The target is a carrier domain-containing protein from Halodesulfovibrio.

Target sequence, whose residues appear without a prefix: MESRFQNIRNVINALFEDKFGIDLIKNGFEKDNFFGKSVQLCASDVVYIFFELEKKYSISLTPDIQSKKFYTLDGLSEIIRNKLP

Starting antibody Fv, numbered sequentially along its heavy (H:) and light (L:) chains: VH: DVQLQESGPSLVKPSQTLSLTCSVTGDSDDYFESSWIRKFPGNRLEYMGFVPRKRFTLYNPSLKSRISITRDTSKNQYYLDLNSVTTEDTATYYCANNKEYYWGQGTLVTVSA VL: DIVLTQSPATLSVTPGNSVSLSCRASQSVDDTLHWYQQKSHESPRLLIKYADELESGIPSRFSGSGSGTDFTLSINSVETEDFGMYFCQQSDWLLATFGGGTKLEIK

The predicted pose of the binder on its target:
């Protein structure tokens, strides 16, 4: 697996653990929807993630909130990887 | 406890702008979310939009050209503007906080000449 | 857009009987499907979250089942206070959508 992808995935996972107390990787939730039963985020939680990641990576994620990929750890990691040089 | 209350006119003329206020008490969290939902005659519900922060907007595509939701964090108020209304916009309008699953009481707005 | 189709539109039942209400999604929403009740002149009240989790304070005669595209709200031994509108809502992403509702009425 590409090291850039793994780095991004670890950053997002650390953000989830720090803010929400959820270790997505340890629990095997890498492909689980953030709004689903296993993760149970609400809309405001996802908005927090959106702004933190836009700030961290100096990217725009506005078009990506229309994609279901945005709402999983692996999908969001792929989205961000594809936006970086 | 979070409480929400809608206020504004109960009658609006066609082609005008419908303007409503949602007043929120009991929560000042920066991530507080308030959305607007309306219920048509015949009981259909439509999610209108969500604007928890000034620069983050998510509107129902069917309303995107006509809708504006704004907020005043100093007053804990959210504002709905719906432009160019027609009689099809007659509905009960609710604000809601989906994080806490709280809904306001709703306000009926009739669009009539 | 995810379309939720509720059936039947109206369901007439004698109190004491059991009923099931259907909600079908146009694409998979996994388990991110919630049920609300709305009585006349009241705000919607959450009954079931995540397809099958009963909300605190809701009577145990209510239950939910399903995943993916097909979901059911069941009411065992309907009581007179249960009459009203029932809506499903998906929240699989930021822009939620609602079903058209089922009216539960006395037979």
């Amino acid at each position: 697996m590409e090291s850039r992808f793994q780095n991004i995935r670890n950053v997002i996972n650390a953000l989830f653990e720090d803010k929400f107390g959820i270790d997505l990787i340890k629990n095997g939730f890498e492909k689980d929807n953030f709004f689903g039963k296993s993760v149970q985020l609400c809309a405001s939680d996802v908005v927090y993630i959106f702004f933190e990641l836009e700030k961290k990576y100096s990217i725009s994620l506005t078009p990506d909130i229309q994609s279901k990929k945005f709402y999983t750890l692996d999908g969001l990691s792929e989205i961000i990887r594809n936006k970086l040089p | 406890d979070v409480q929400l209350q809608e206020s504004g006119p109960s009658l609006v003329k066609p082609s005008q702008t419908l303007s409503l206020t949602c007043s929120v008490t009991g929560d000042s969290d920066d991530y507080f979310e308030s959305s607007w939902i309306r219920k048509f005659p015949g009981n259909r519900l439509e999610y209108m939009g969500f604007v928890p922060r000034k620069r983050f907007t998510l509107y129902n595509p069917s309303l995107k050209s006509r809708i504006s939701i704004t907020r005043d964090t100093s007053k804990n108020q959210y504002y709905l503007d719906l432009n160019s209304v027609t009689t099809e916009d007659t509905a009960t309008y609710y604000c809601a906080n989906n994080k806490e699953y709280y809904w306001g009481q709703g306000t009926l707005v009739t669009v009539s000449a | 857009d995810i379309v939720l189709t509720q059936s039947p539109a109206t369901l007439s039942v004698t109190p004491g009987n059991s009923v099931s209400l259907s909600c079908r999604a146009s694409q998979s929403v996994d388990d991110t499907l919630h049920w609300y009740q709305q009585k006349s002149h009241e705000s919607p009240r959450l009954l079931i979250k995540y397809a099958d989790e009963l909300e605190s304070g809701i009577p145990s005669r209510f239950s939910g089942s399903g995943s993916g595209t097909d979901f059911t709200l069941s009411i065992n031994s309907v009581e007179t206070e249960d009459f009203g509108m029932y809506f499903c809502q998906q929240s699989d992403w930021l822009l939620a959508t609602f079903g058209g509702g089922t009216k539960l009425e006395i037979k």

Every structure and outcome described here was predicted by a model, and none was measured in an experiment.

Against the target, the form carrying H:F32G, L:E53T, L:W93T and L:L94F was predicted to perform far better than the starting design, and it became the incumbent, the design on which subsequent substitutions were made. L:L94 had rested against F35, A43 and Y71. The larger L:F94 kept those partners, reached V46 and V47, and hydrogen bonded to Y71 through its backbone. Next door, L:T93 held on to Y71 but gave up the tryptophan's contact with Q66. L:E53T removed a salt bridge to K37, and position H:32 had no steady contact before or after. Fuller occupation of a hydrophobic patch by L:F94 is a plausible explanation, although no single substitution can be credited.

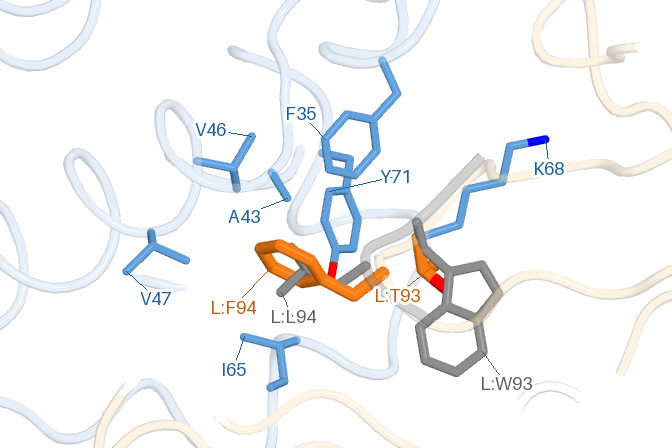
L:L94F and L:W93T beside F35, A43, V46, V47 and Y71, with old side chains in gray, new ones in orange and target residues in blue. Only one of the repeated predictions is pictured each time, with dashes for its possible hydrogen bonds; the text counts only contacts that most of the models share.

With L:Y50D engineered in, the binder was predicted to be a looser partner, so the incumbent stayed. The tyrosine had lain across G36, K37 and Q40 in a target loop, whereas the short aspartate reached only K37. L:F94 also lost touch with V47. An acid near a lysine can look attractive on paper, but here it apparently could not make up for covering less of the loop.

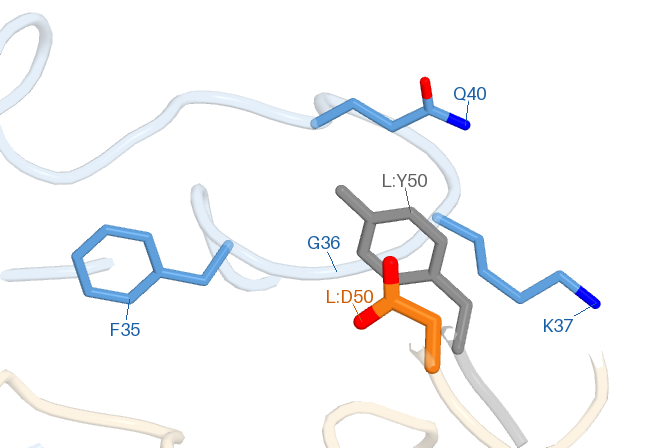
L:Y50D beside F35, G36, K37 and Q40.

The variant with H:K99H, L:T32V and L:D92A showed improved predicted binding and became the incumbent. H:K99 had touched only C42; the histidine added F35 and a hydrogen bond to the backbone of A43. L:V32, with a methyl in place of threonine's hydroxyl, kept N33 and also reached F35. L:A92 surrendered a salt bridge to K68 but retained its backbone hydrogen bond to N33, while L:T93 settled against K68. Better enclosure of the nonpolar F35 ring may have outweighed the lost charge pair.

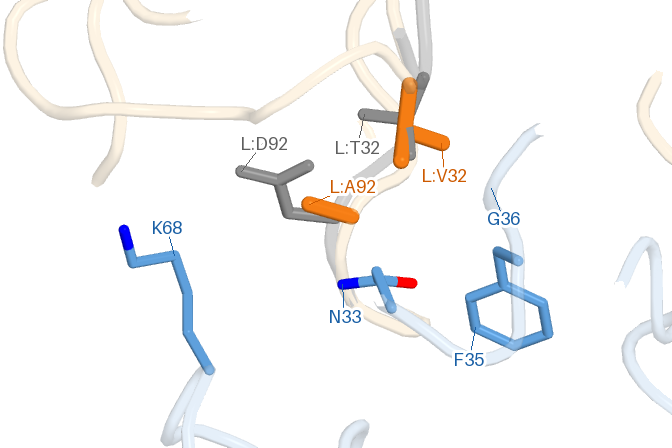
L:D92A and L:T32V with N33, F35, G36 and K68.

Swapping in H:F56Y left a weaker binder in the prediction, and the substitution was dropped. The phenylalanine had nestled among V47, F50, F51 and I65, of which tyrosine kept only F50 and F51. H:R53 also parted from V47 and F51, and H:H99 from F35. Tyrosine differs only by a hydroxyl, so a reasonable inference is that this greasy surface accommodated a polar tip poorly.

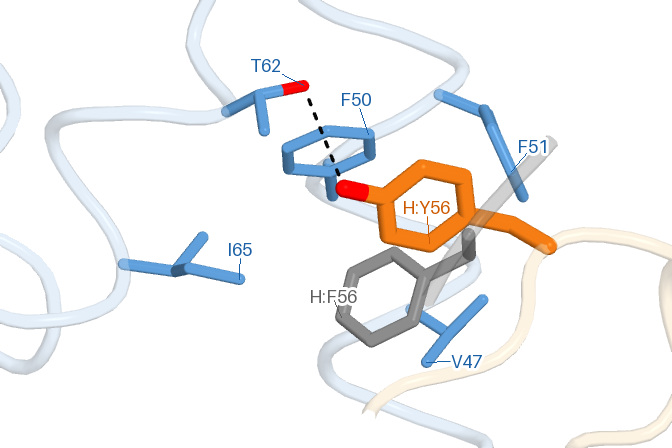
H:F56Y near V47, F50, F51 and I65.

Set against the incumbent, H:P52A was predicted to outperform it and was carried forward. Proline had touched V47, and alanine touched both V47 and S44. The neighboring H:R53 gained a hydrogen bond to the S44 backbone, and H:E33 reached A43. Removing the rigid proline ring may have let the loop sit closer to this helix. The gain came even though H:R53 left F51 and approached the like-charged K19, and H:F56 left I65.

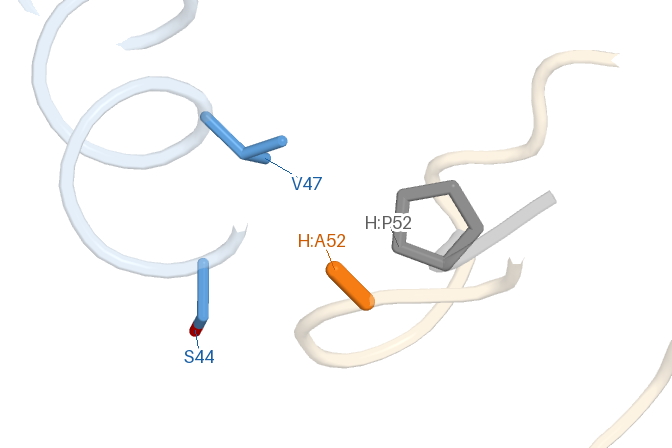
H:P52A next to S44 and V47.

Against the target, the H:E33D, H:R53Y and H:T57A form was predicted to perform on a par with the incumbent, which was retained. H:D33 kept a hydrogen bond to the S44 backbone and exchanged packing against A43 for a bond to its backbone. H:Y53 lay against V47 and Y48 as arginine had, still bonded to S44, and brought no positive charge near K19. Position H:57 made no steady contact, while H:F50 lost V47. Small gains and losses may have canceled.

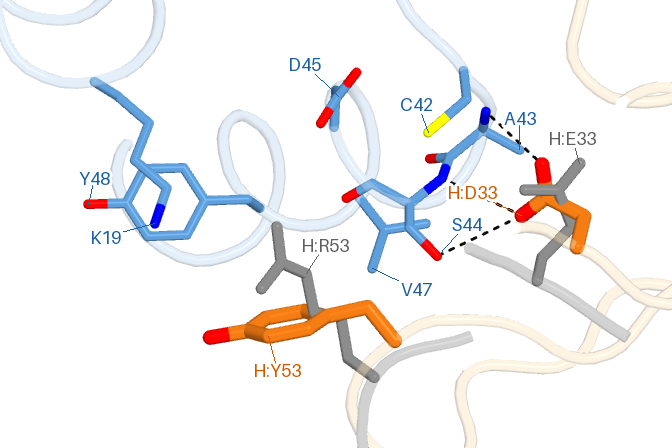
H:R53Y and H:E33D with K19, A43, S44, V47 and Y48.

Once H:H99L, L:V32W and L:Y50D were built in, the binder was predicted to be a far looser partner, and the variant was discarded. In the incumbent, H:H99 by now only grazed C42, L:V32 sat against N33 and F35, and L:Y50 covered G36, K37 and Q40. The variant could not be placed reliably on the target, so its contacts are unknown. L:Y50D had already been unfavorable alone, and crowding by the bulky tryptophan may have added to the damage.

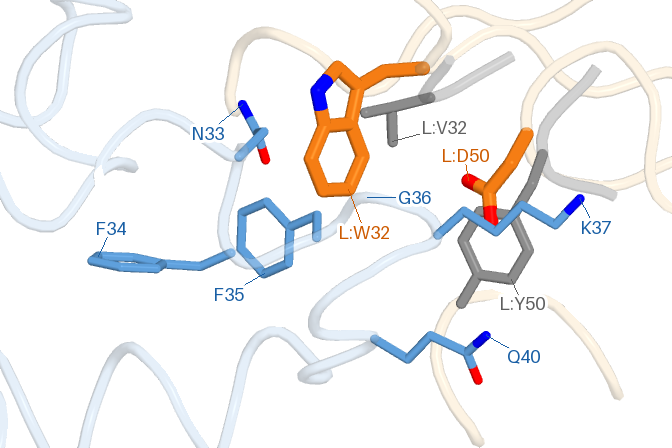
L:V32W and L:Y50D, overlaid on the incumbent's pose, near N33, F35, G36, K37 and Q40.

The H:A52R variant showed greatly reduced predicted binding and was not kept. Arginine touched S44 and V47 just as alanine had, but H:F50 came away from A43 and V47, and H:R53 was no longer near K19. These changes alone hardly explain so large a drop. Since alanine beat both proline and arginine here, the likeliest reading is that close approach to the helix called for a small residue.

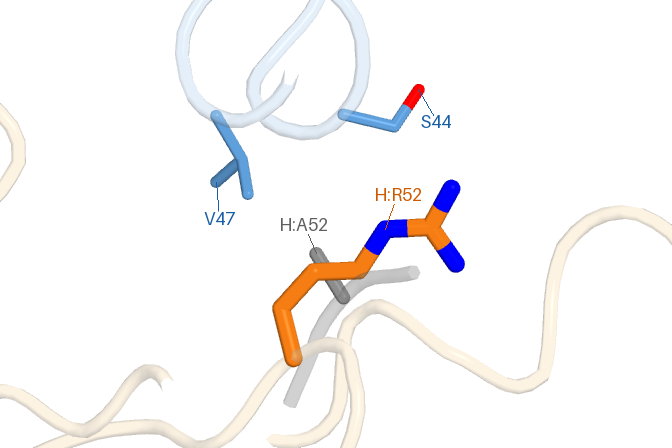
H:A52R against S44 and V47.

Swapping in H:D30L, H:H99F, L:D31K and L:T53N weakened the modelled binding, leaving the incumbent in place. H:F99 gained F35 and A43, and L:N53 hydrogen bonded to K37, while H:L30 lost a marginal contact with S44. L:D31 had leaned on K37 and bonded to its backbone, but lysine there made no lasting contact, perhaps because the positive charges repelled. H:R53 also lost its hold on S44 and V47. The new contacts evidently did not compensate, though the cost cannot be assigned to one substitution.

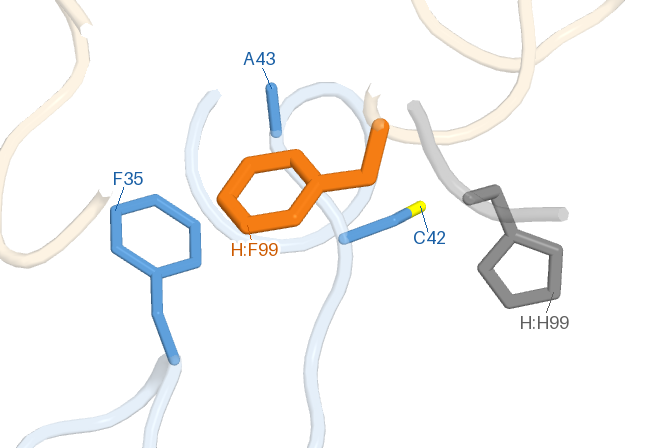
H:H99F among F35, C42 and A43.

The substitution set L:D30N, L:A92P and L:F94H was predicted to underperform the incumbent by a wide margin and was set aside. L:N30 formed a hydrogen bond to K68, and L:P92 touched K68 while preserving the backbone bond to N33. L:H94 kept most of the phenylalanine's neighbors, lost V47, and hydrogen bonded to Y71 and the A43 backbone. Elsewhere, H:E33 lost its bond to S44. Burying a polar ring means stripping water from it, a cost that new hydrogen bonds may not have repaid in this hydrophobic patch. The proline could also have strained the loop.

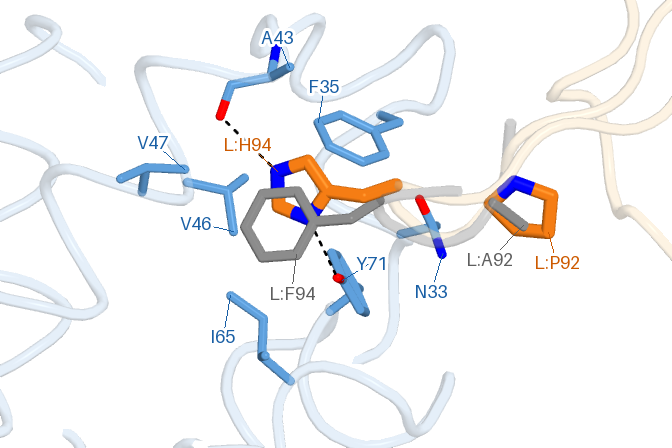
L:F94H and L:A92P with N33, F35, A43, V46, V47, I65 and Y71.

Against the target, the H:E33F, H:F56L and L:Y50Q form was computed to do about as well as the incumbent and did not replace it. H:F33 still touched A43 but lacked the bond to S44. H:L56 kept F50 and F51 without V47, and H:F50 lost A43 and V47. L:Q50 lay against K37 and hydrogen bonded to Q40 and the backbones of F35 and G36, suggesting that a long, neutral polar side chain could engage this loop in place of a ring. New contacts, including H:L58 with Q66 and L:Q27 with K68, may also have offset the losses.

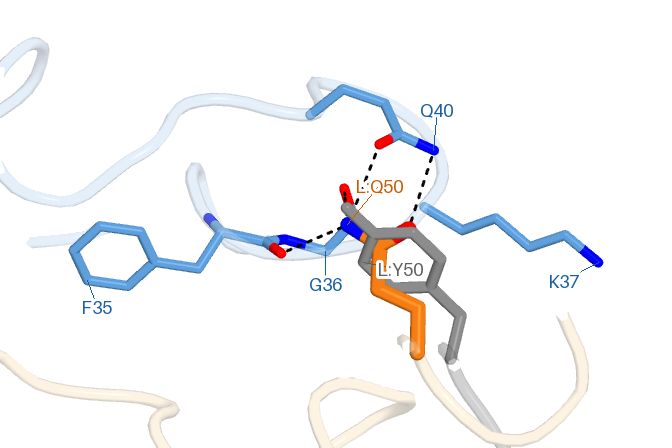
L:Y50Q alongside F35, G36, K37 and Q40.

With H:E33D alone engineered in, the binder was predicted to be an essentially unchanged partner, and the glutamate stayed. The shorter acid still touched A43, but this time it made no bond to the S44 backbone, and H:R53 also lost a hydrogen bond to S44. Those particular bonds appear to have contributed little, as often happens when water can take their place.

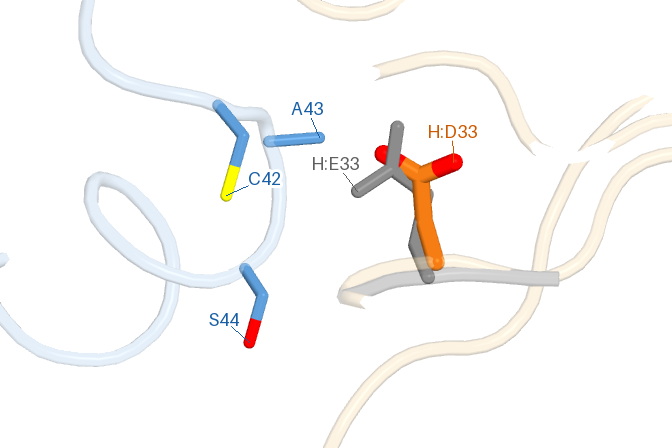
H:E33D near C42, A43 and S44.

The variant with L:D31N, L:S91N and L:F94G showed sharply reduced predicted binding and was rejected. L:N31 preserved the aspartate's contacts with K37, and L:N91 merely brushed F35, as serine had. L:F94, however, had been surrounded by F35, A43, V46, V47, I65 and Y71, and glycine only skimmed F35 and Y71. H:R53 also lost its bonds to S44. Leaving the hydrophobic patch unfilled was the most probable cause, although L:F94G was not tested alone.

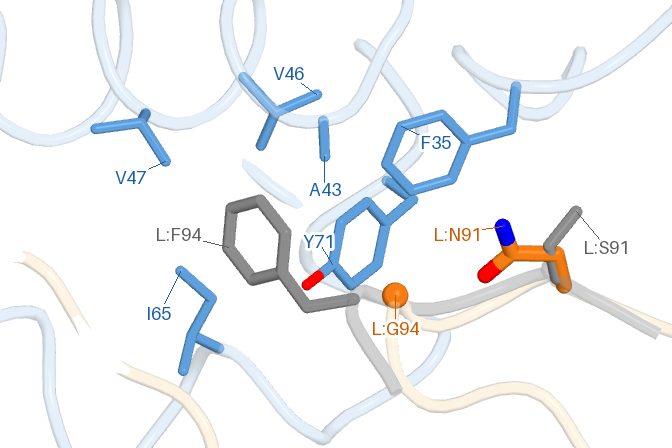
L:F94G and L:S91N facing F35, A43, V46, V47, I65 and Y71.

Swapping in H:R53Y left a binder predicted to be about equally good, so the arginine remained. Tyrosine kept V47, Y48 and a hydrogen bond to S44, added F51, and removed the like-charge pairing with K19. H:Y31 gained contacts with S44 and D45, while H:F50 lost V47. The contacts looked richer without any evident benefit, suggesting that either long side chain covered this part of the helix adequately.

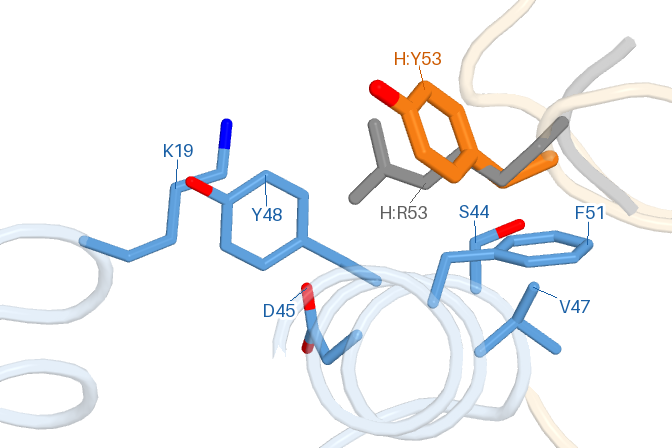
H:R53Y with K19, S44, D45, V47, Y48 and F51.

Compared with the incumbent, the set H:H99K, L:D31K and L:Y50S was predicted to underperform and was not adopted. H:K99 reached F35, C42 and A43, where histidine had scarcely touched C42. But L:K31 again lost hold of K37, and the small L:S50 only grazed G36 and K37. H:E33 also lost its bond to S44, and H:F50 its contact with A43. As in earlier variants, the loss plausibly came from uncovering the loop around K37.

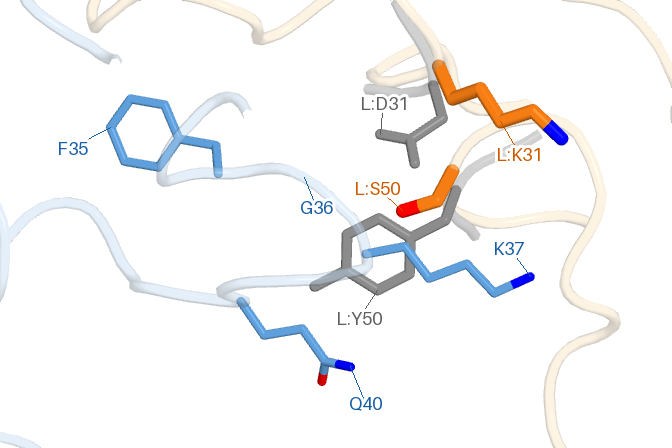
L:Y50S and L:D31K beside F35, G36, K37 and Q40.

The best design overall was the incumbent established by H:P52A, which also carried H:F32G, H:K99H, L:T32V, L:E53T, L:D92A, L:W93T and L:L94F. It was predicted to bind far better than the starting design, and its interface was modelled with confidence.

Final sequence: VH: DVQLQESGPSLVKPSQTLSLTCSVTGDSDDYGESSWIRKFPGNRLEYMGFVARKRFTLYNPSLKSRISITRDTSKNQYYLDLNSVTTEDTATYYCANNHEYYWGQGTLVTVSA VL: DIVLTQSPATLSVTPGNSVSLSCRASQSVDDVLHWYQQKSHESPRLLIKYADTLESGIPSRFSGSGSGTDFTLSINSVETEDFGMYFCQQSATFLATFGGGTKLEIK

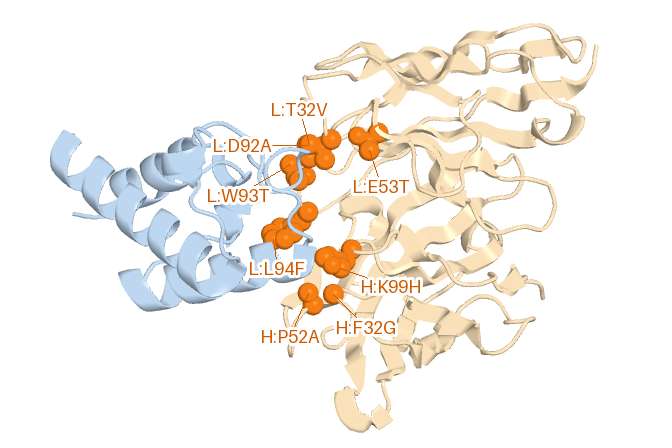
The whole final complex, with the target in pale blue, the binder in pale orange and side chains that differ from the start as orange spheres.

Taken together, the predictions favored a large nonpolar side chain at L:94, with phenylalanine filling the patch formed by F35, A43, V46, V47, I65 and Y71. Along the helix bearing S44 and V47, they favored a small alanine at H:52 and a nonpolar residue at H:56 against F50 and F51. At the K37 loop, they favored a side chain at L:50 long enough to span G36 to Q40, either tyrosine or possibly glutamine, with L:D31 and the unvaried L:D52 engaging K37. L:V32, L:A92 and H:H99 helped as a group, while H:33 accepted either acid and H:53 either arginine or tyrosine. The clearest things to avoid were arginine at H:52, tyrosine at H:56 and aspartate at L:50, each of which lowered predicted binding on its own. Glycine or histidine at L:94, lysine at L:31, serine at L:50 and tryptophan at L:32 also looked unfavorable, though each was seen only alongside other substitutions.